Q: What are the two sequences?

A: The target, the molybdopterin synthase catalytic subunit from an unclassified Hydrogenobaculum, is: MIPKVSIGVEFIAREEDILRAVPKEVGASLTFLGIARASKEDGDIVELFYEAHEPMALKIFHDIRLKAIKDFSLIDAYIYHKIGSVKVGEVSFFVLVLGSHRDEVYKGSRFIVDEVKKEAPIWKKEVFKDGSSKWVMGA

The starting binder, a nanobody numbered sequentially along its chain, is: QVQLVESGGGLVQSGDSLRLSCTASGRISYFQPLGWYRQAPGKRRELVADIWGRSYTNYADSVKGRFTISRDNTKDTVYLQMNSLKPEDTAVYYCNAINFPLRLDYWGKGTQVTVSS

The two are predicted to dock like this:
């Protein structure tokens, strides 16, 4: 069984493996990828470092997933987040939503992404080219 | 540096209710968990309740069903609603906020709650 929620240094499953086994009733899927980025305003960020209270993050992912499935009549959803070092350009956050039709999938994906960012005890530290770093509070 | 100030304690009779408030000098939305602890004379400080995120709460068994923790991020305040108070709830109640990445704990000075029979 592919885990529905996970937090760790690597994603526990690939999107392609999940999609290979979807039920016949799935008529839409939507993937959100949070990508580590740098911009002019962010300075010379070369990587992000993620820390989490992993037991509570997993509980919160589980509860958000179940609420999304119920409230939007989704068929299934997957929520993975990395911890540790994630280089600029690499994916840190993965949400896959499966539904019968596109409307619930758009709504479910937006709900899950927003709730994880608001609720989960996950923090990121920006690491700069010069070796300095700072925690980003309230991300 | 974050300062936490508790209020709402006092002397009440068994069966009464009290609402404790804890106001922070900084943004509480950055801290997880936020919590209430209590310490009776000669006892260890014990967790009463904490809250993770906006709505994920835990309670000590001795207060389940009687106490409710909540937060208001717009006022940087965390609350403890205490119903059906018992003499064994008598203690100093402390507000706690944790900056997990920095491993920093912030504590209030405490507010006394005394429940007479």
């Amino acid at each position: 069984m592919i885990p529905k929620v996970s937090i760790g240094v690597e994603f526990i499953a690939r999107e392609e493996d999940i999609l290979r086994a979807v039920p016949k009733e799935v008529g839409a899927s939507l993937t959100f990828l949070g990508i580590a980025r740098a911009s002019k305003e962010d300075g010379d960020i070369v990587e992000l470092f993620y820390e989490a209270h992993e037991p509570m993050a997993l509980k919160i992912f589980h509860d958000i997933r179940l609420k999304a499935i119920k409230d939007f009549s989704l068929i299934d959803a997957y929520i993975y987040h990395k911890i540790g070092s994630v280089k600029v350009g690499e994916v840190s956050f993965f949400v896959l939503v499966l539904g019968s039709h596109r409307d619930e999938v758009y709504k479910g994906s937006r709900f899950i992404v927003d709730e994880v960012k608001k609720e989960a005890p996950i923090w990121k530290k920006e690491v700069f080219k010069d070796g300095s770093s700072k925690w980003v509070m309230g991300a | 540096q974050v300062q936490l100030v508790e209020s709402g304690g006092g002397l009440v009779q068994s069966g009464d209710s009290l609402r404790l408030s804890c106001t922070a000098s900084g943004r509480i939305s950055y801290f997880q968990p936020l919590g209430w602890y209590r310490q009776a004379p000669g006892k260890r400080r014990e967790l009463v309740a904490d809250i993770w995120g906006r709505s994920y709460t835990n309670y000590a068994d001795s207060v389940k069903g009687r106490f409710t923790i909540s937060r208001d991020n717009t006022k940087d305040t965390v609350y403890l609603q205490m119903n059906s108070l018992k003499p064994e709830d008598t203690a100093v109640y402390y507000c706690n906020a944790i900056n997990f990445p920095l491993r920093l704990d912030y504590w209030g000075k405490g507010t006394q709650v005394t429940v007479s029979s």

Q: Where does the nanobody sit?

A: Its CDR2 covers a helical patch: Trp52 meets target His53, Met56 and Pro121, Arg54 reaches Glu115, Lys118 and Glu119, and Tyr56 lies against Ile60, Asp63 and Glu119. In CDR3, Phe100, Pro101 and Arg103 cover the target's strand residues Glu51, Trp123 and Trp135. CDR1 adds Tyr30 beside target Met137, and Gln32 beside Pro121 and Trp123. All structures and binding effects here are computed, so however believable, they remain unmeasured.

Q: What does P101R/R103A in CDR3 do to this starting baseline?

A: Predicted binding is much weaker. Binder Pro101 normally rests against target Trp123 and Trp135, while Arg103 forms a salt bridge with Glu51. The new design has no reliable placement on the target, and the blame cannot be divided between the swaps.

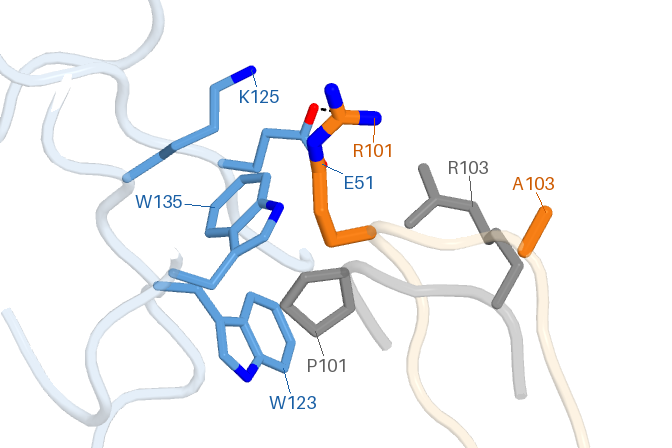
P101R/R103A beside target Glu51, Trp123, Lys125 and Trp135, with old side chains gray, new ones orange and target residues blue. Throughout, dashed lines are the polar contacts of just the one model drawn; the text goes by what most predictions agree on, which may be fewer bonds.

Q: And R54Q, in CDR2?

A: Predicted affinity rises, and this becomes the baseline. The binder gives up salt bridges to target Glu115 and Glu119, but also stops holding a positive charge near Lys118. Neutral Gln54 still touches Lys118 and keeps the backbone hydrogen bond to Glu119. Relief from repulsion may outweigh the lost charge pairing.

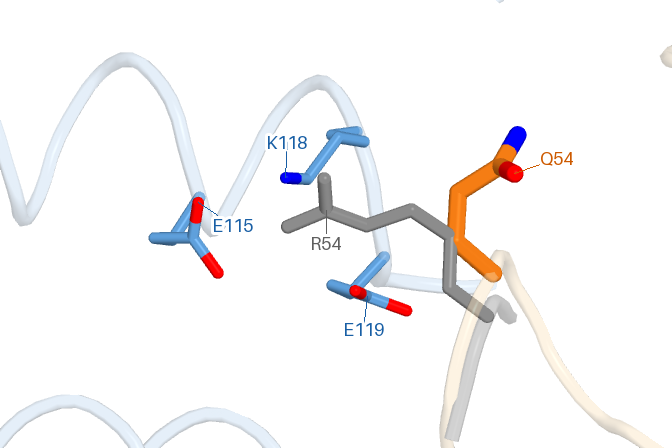
R54Q with target Glu115, Lys118 and Glu119.

Q: How does W52F fare in the same loop?

A: It is predicted to be very harmful. Phenylalanine reaches target His53, Met56 and Pro121 just as tryptophan does, so the contacts alone do not explain it. Perhaps the larger indole ring fills this mostly nonpolar spot more completely.

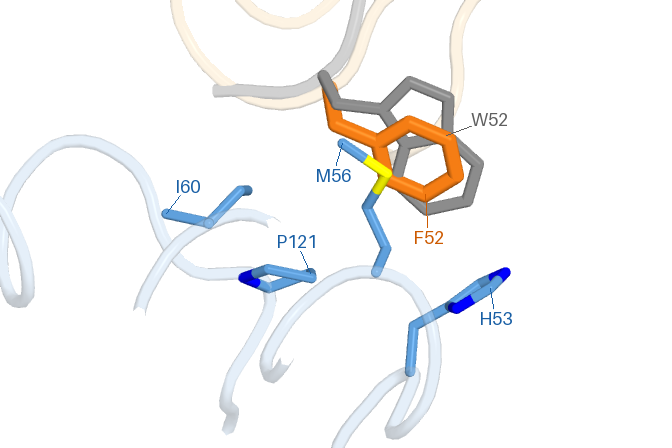
W52F with target His53, Met56, Ile60 and Pro121.

Q: What about G53S/Y56F, both in CDR2?

A: The predicted effect is strongly negative, and the binder's position becomes uncertain. In the baseline, its Gly53 grazes target Lys118 and Glu119, while Tyr56 lies across Met56, Ile60, Asp63 and Glu119. Either serine's added bulk or the loss of tyrosine's hydroxyl near acidic residues could be responsible.

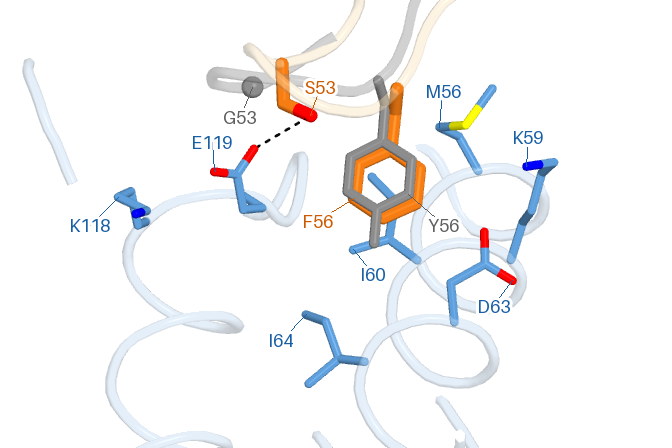
G53S/Y56F with target Met56, Lys59, Ile60, Asp63, Ile64, Lys118 and Glu119.

Q: And G53A by itself?

A: Predicted affinity falls. The new methyl presses against target Glu119. Binder Tyr56 leaves that residue and gains hydrogen bonds to Lys59 and Asp63, while Tyr30 loses the backbone hydrogen bond it makes to target Trp123 in the baseline. Even a small side chain seems to shift the fit.

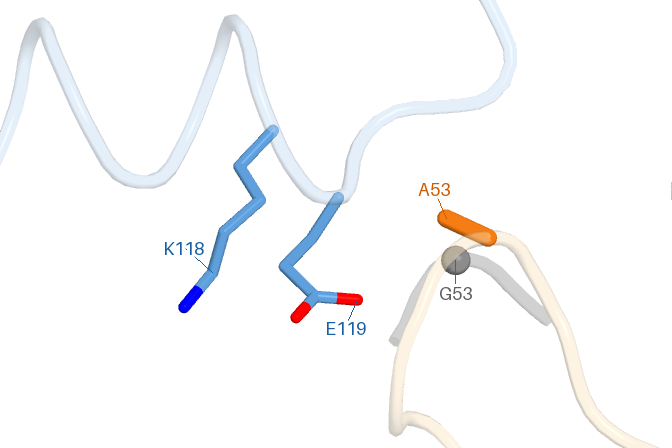
G53A with target Lys118 and Glu119.

Q: What happens with R103M in CDR3?

A: Predicted binding is weaker. Methionine is long but uncharged, so it cannot replace the salt bridge to target Glu51, and it finds no lasting contact. The backbone bond from binder Tyr30 to target Trp123 also goes. This suggests that the charge pair helps seat the nanobody.

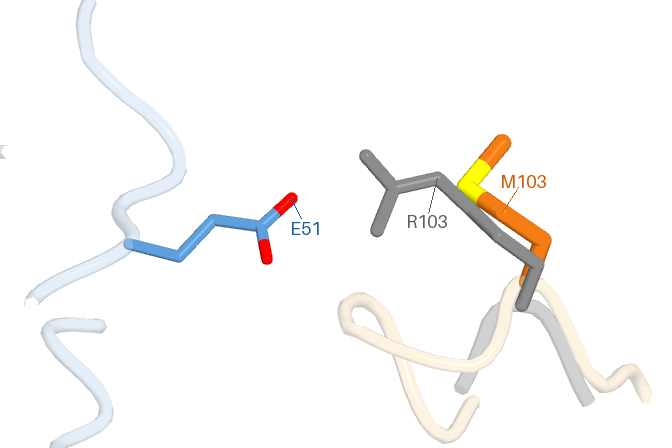
R103M with target Glu51.

Q: How about Q54H in CDR2?

A: It is predicted to be harmless, with no clear gain, so Gln54 stays. Histidine keeps the contact with target Lys118 and the backbone hydrogen bond to Glu119. Both side chains are polar and largely neutral, which fits the idea that arginine's charge is a burden here.

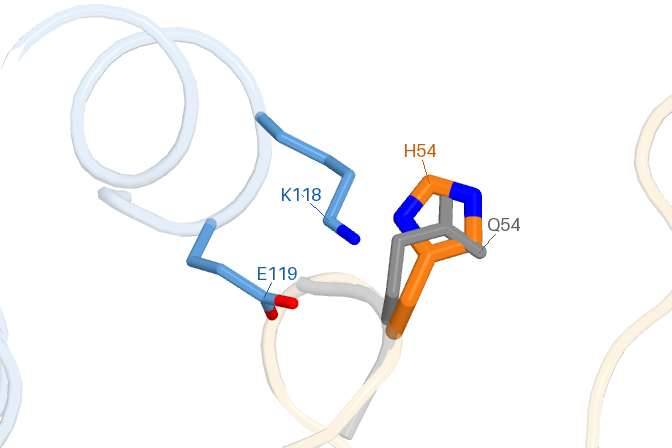
Q54H with target Lys118 and Glu119.

Q: What does P101Y do in CDR3?

A: Predicted affinity falls steeply, and no dependable binding arrangement emerges. Proline offers target Trp123 and Trp135 a compact nonpolar ring and restrains the binder's loop. Tyrosine is aromatic like those partners, but it may be too large or let the loop change shape.

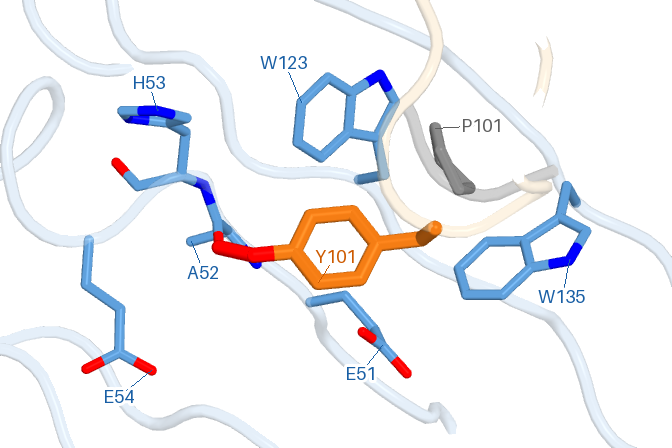
P101Y with target Glu51, Ala52, His53, Glu54, Trp123 and Trp135.

Q: And Y30L, over in CDR1?

A: Predicted binding is about the same, and the baseline stands. Leucine keeps the backbone hydrogen bond to target Trp123 and the contact with Met137, and adds Val136. A nonpolar side chain apparently serves here without an aromatic ring.

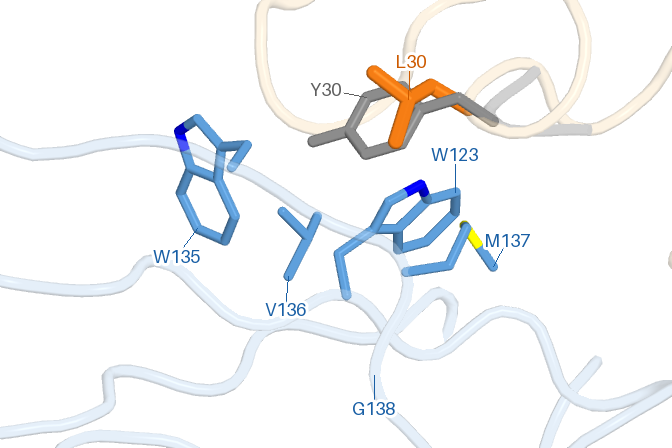
Y30L with target Trp123, Trp135, Val136, Met137 and Gly138.

Q: What comes of G53Y in CDR2?

A: The swap is predicted to be severely harmful, leaving the binder without a trustworthy placement. Glycine sits just at the surface of target Lys118 and Glu119. Together with the alanine result, this suggests that the position lacks room for a side chain or needs glycine's backbone freedom.

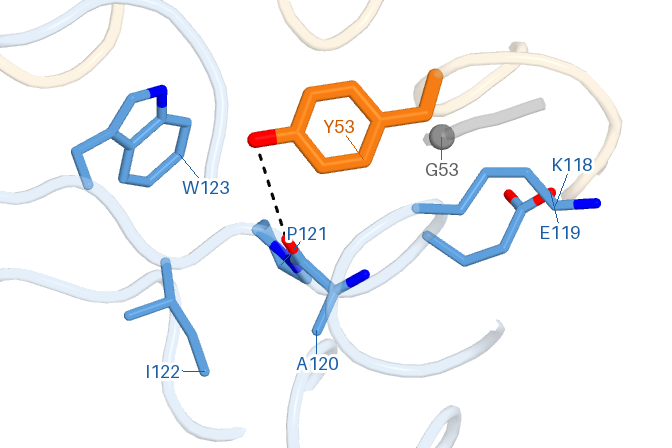
G53Y with target Lys118, Glu119, Ala120, Pro121, Ile122 and Trp123.

Q: What about S55N/F100L, spanning CDR2 and CDR3?

A: Predicted binding is far weaker. Asn55 preserves serine's hydrogen bonding to target Glu119 and adds packing there. Leu100 keeps target His53 and Trp123 but loses phenylalanine's reach to Glu51 and Ala52. The binder's Arg103 salt bridge and Tyr30 backbone bond also disappear. The missing ring is the likelier cause, though neither swap appears alone.

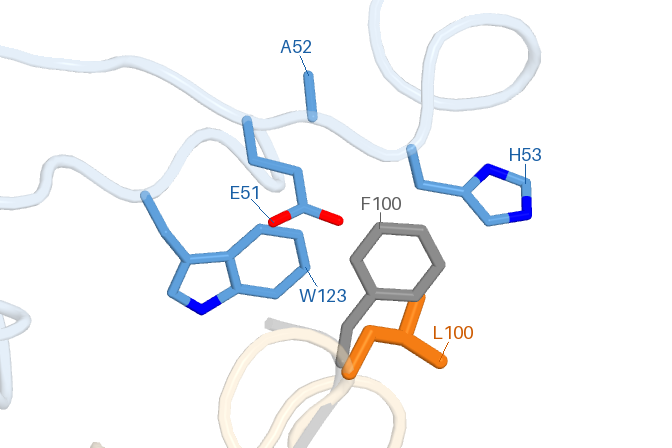
F100L with target Glu51, Ala52, His53 and Trp123.

Q: How does Y30M/W52Y, in CDR1 and CDR2, compare?

A: The predicted effect is negative. Met30 keeps its backbone bond and spreads over target Trp123, Trp135, Val136 and Met137, while Tyr52 retains His53 and Met56 but loses Pro121. Given the phenylalanine result, replacing Trp52 is the natural suspect, although this pair cannot prove it.

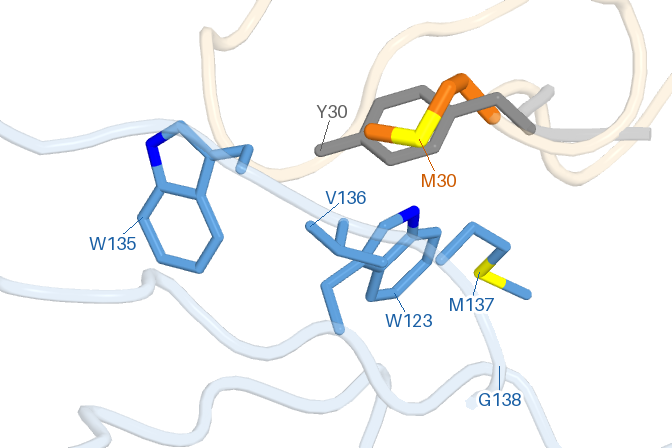
Y30M with target Trp123, Trp135, Val136, Met137 and Gly138.

Q: And Q54N/Y56K within CDR2?

A: Predicted affinity drops sharply, and the binder has no well-defined position. Asparagine shortens the side chain that meets target Lys118. Lysine removes the ring covering target Met56 and Ile60 and brings a positive charge near Lys59. Either change could matter.

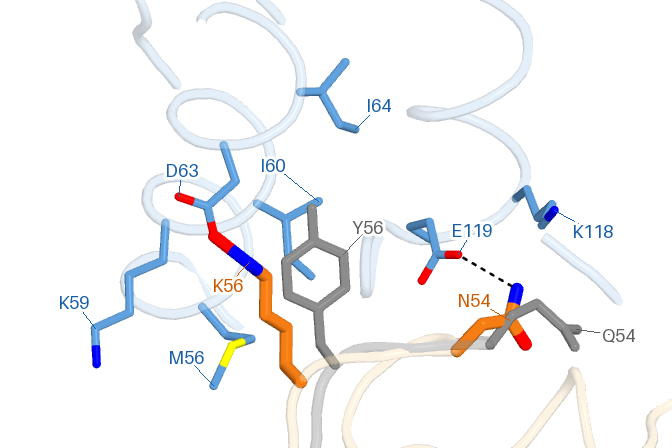
Q54N/Y56K with target Met56, Lys59, Ile60, Asp63, Ile64, Lys118 and Glu119.

Q: What does Y30Q/P101G do across CDR1 and CDR3?

A: The pair is predicted to be harmful. Gln30 only brushes target Met137 and loses the backbone bond to Trp123. Gly101 trades proline's packing against the tryptophans for a backbone hydrogen bond to Trp135. Binder Gln32 gains a hydrogen bond to the backbone of target Ala120, but Phe100 slips off Glu51 and Ala52. The new polar contacts seem not to repay what is lost.

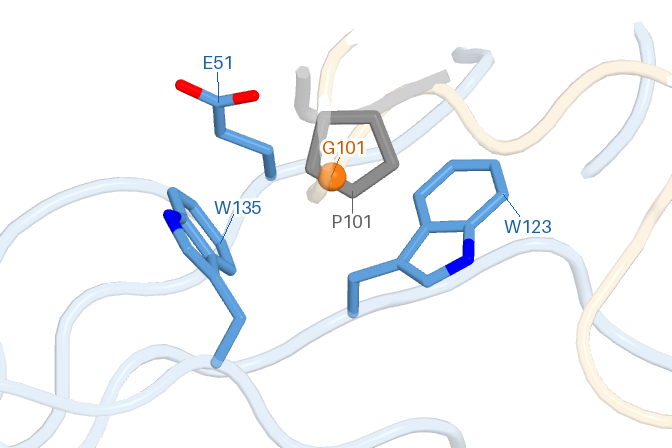
P101G with target Glu51, Trp123 and Trp135.

Q: What about N58Q/L104E, in CDR2 and CDR3?

A: Predicted binding is stronger, and both swaps join the baseline. Asn58 has no stable contact, whereas the longer Gln58 touches target Met56 and hydrogen-bonds to Lys59. Position 104 stays off the target with either residue. Binder Tyr56 exchanges packing against Glu119 for a backbone hydrogen bond to it and a hydrogen bond to Asp63, while Tyr30 loses its bond to Trp123. Glutamine's reach is a plausible explanation, but Glu104 may contribute too.

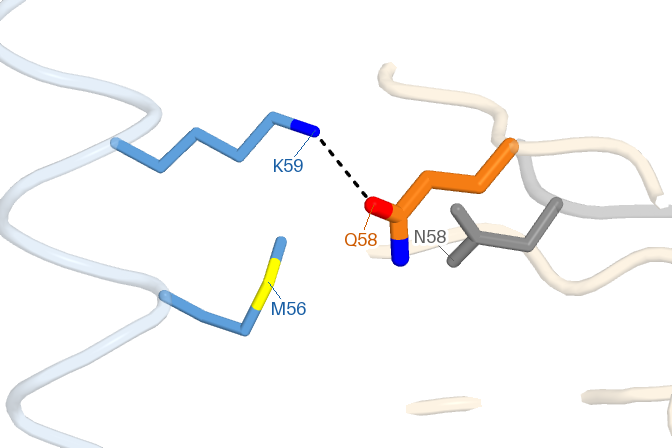
N58Q with target Met56 and Lys59.

Q: And P33R in CDR1?

A: The predicted effect is positive, so it is carried forward. Neither proline nor arginine holds a contact with the target. Binder Tyr56 settles against target Glu119 again, while Tyr30 leaves Met137 and Gln32 leaves Pro121 and Trp123. The contacts do not account for the gain, which may come indirectly from a change in loop shape.

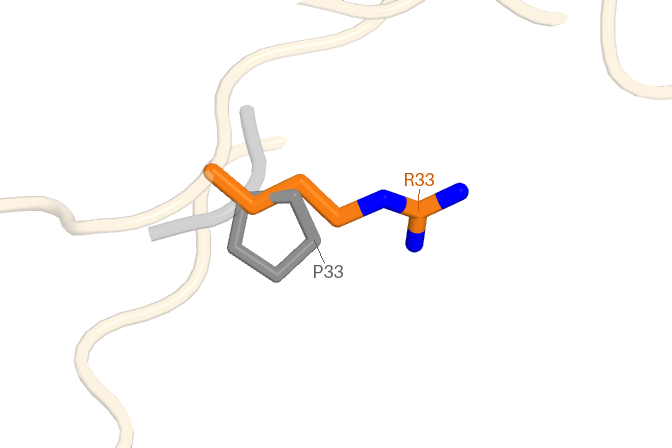
P33R, with no target residue near enough to be drawn.

Q: Which design is best overall?

A: The one combining P33R/R54Q/N58Q/L104E, with a confidently modelled interface and much stronger predicted binding than the start. Its sequence is: QVQLVESGGGLVQSGDSLRLSCTASGRISYFQRLGWYRQAPGKRRELVADIWGQSYTQYADSVKGRFTISRDNTKDTVYLQMNSLKPEDTAVYYCNAINFPLREDYWGKGTQVTVSS

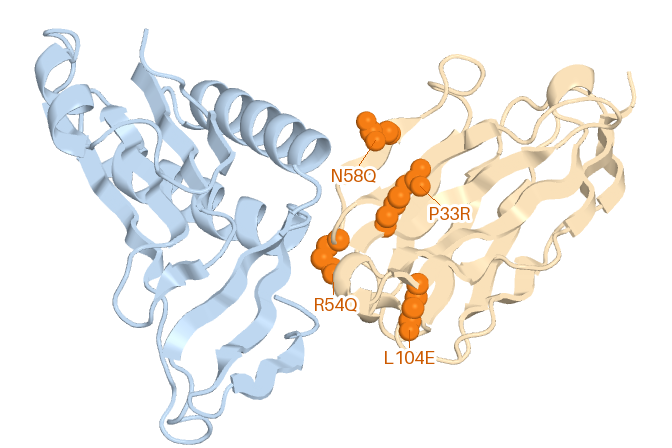
The whole final complex, with the target pale blue, the binder pale orange and side chains that differ from the start as orange spheres.

Q: What does this target want from a binder?

A: The predictions favor an interface carried by CDR2 and CDR3. In CDR2, that means the large ring of Trp52 against target His53, Met56 and Pro121, glycine at 53, and a largely neutral polar residue, glutamine or histidine, at 54 beside target Lys118. The best design also has Ser55 hydrogen-bonding to Glu119, Tyr56 covering Met56 and Ile60 while bonding to Asp63, and Gln58 reaching Lys59, though those three positions are only ever changed in pairs with another swap.

In CDR3, the predictions favor compact Pro101 against target Trp123 and Trp135, positively charged Arg103 opposite Glu51, and probably an aromatic ring at 100 against His53 and Trp123. Binder Leu102 adds nonpolar contact with target Met137. CDR1 looks more forgiving, accepting leucine at 30 and benefiting from arginine at 33.

They argue against a smaller ring at binder position 52, a side chain at 53, a positive charge facing target Lys118, bulk at 101 and removing the charge at 103.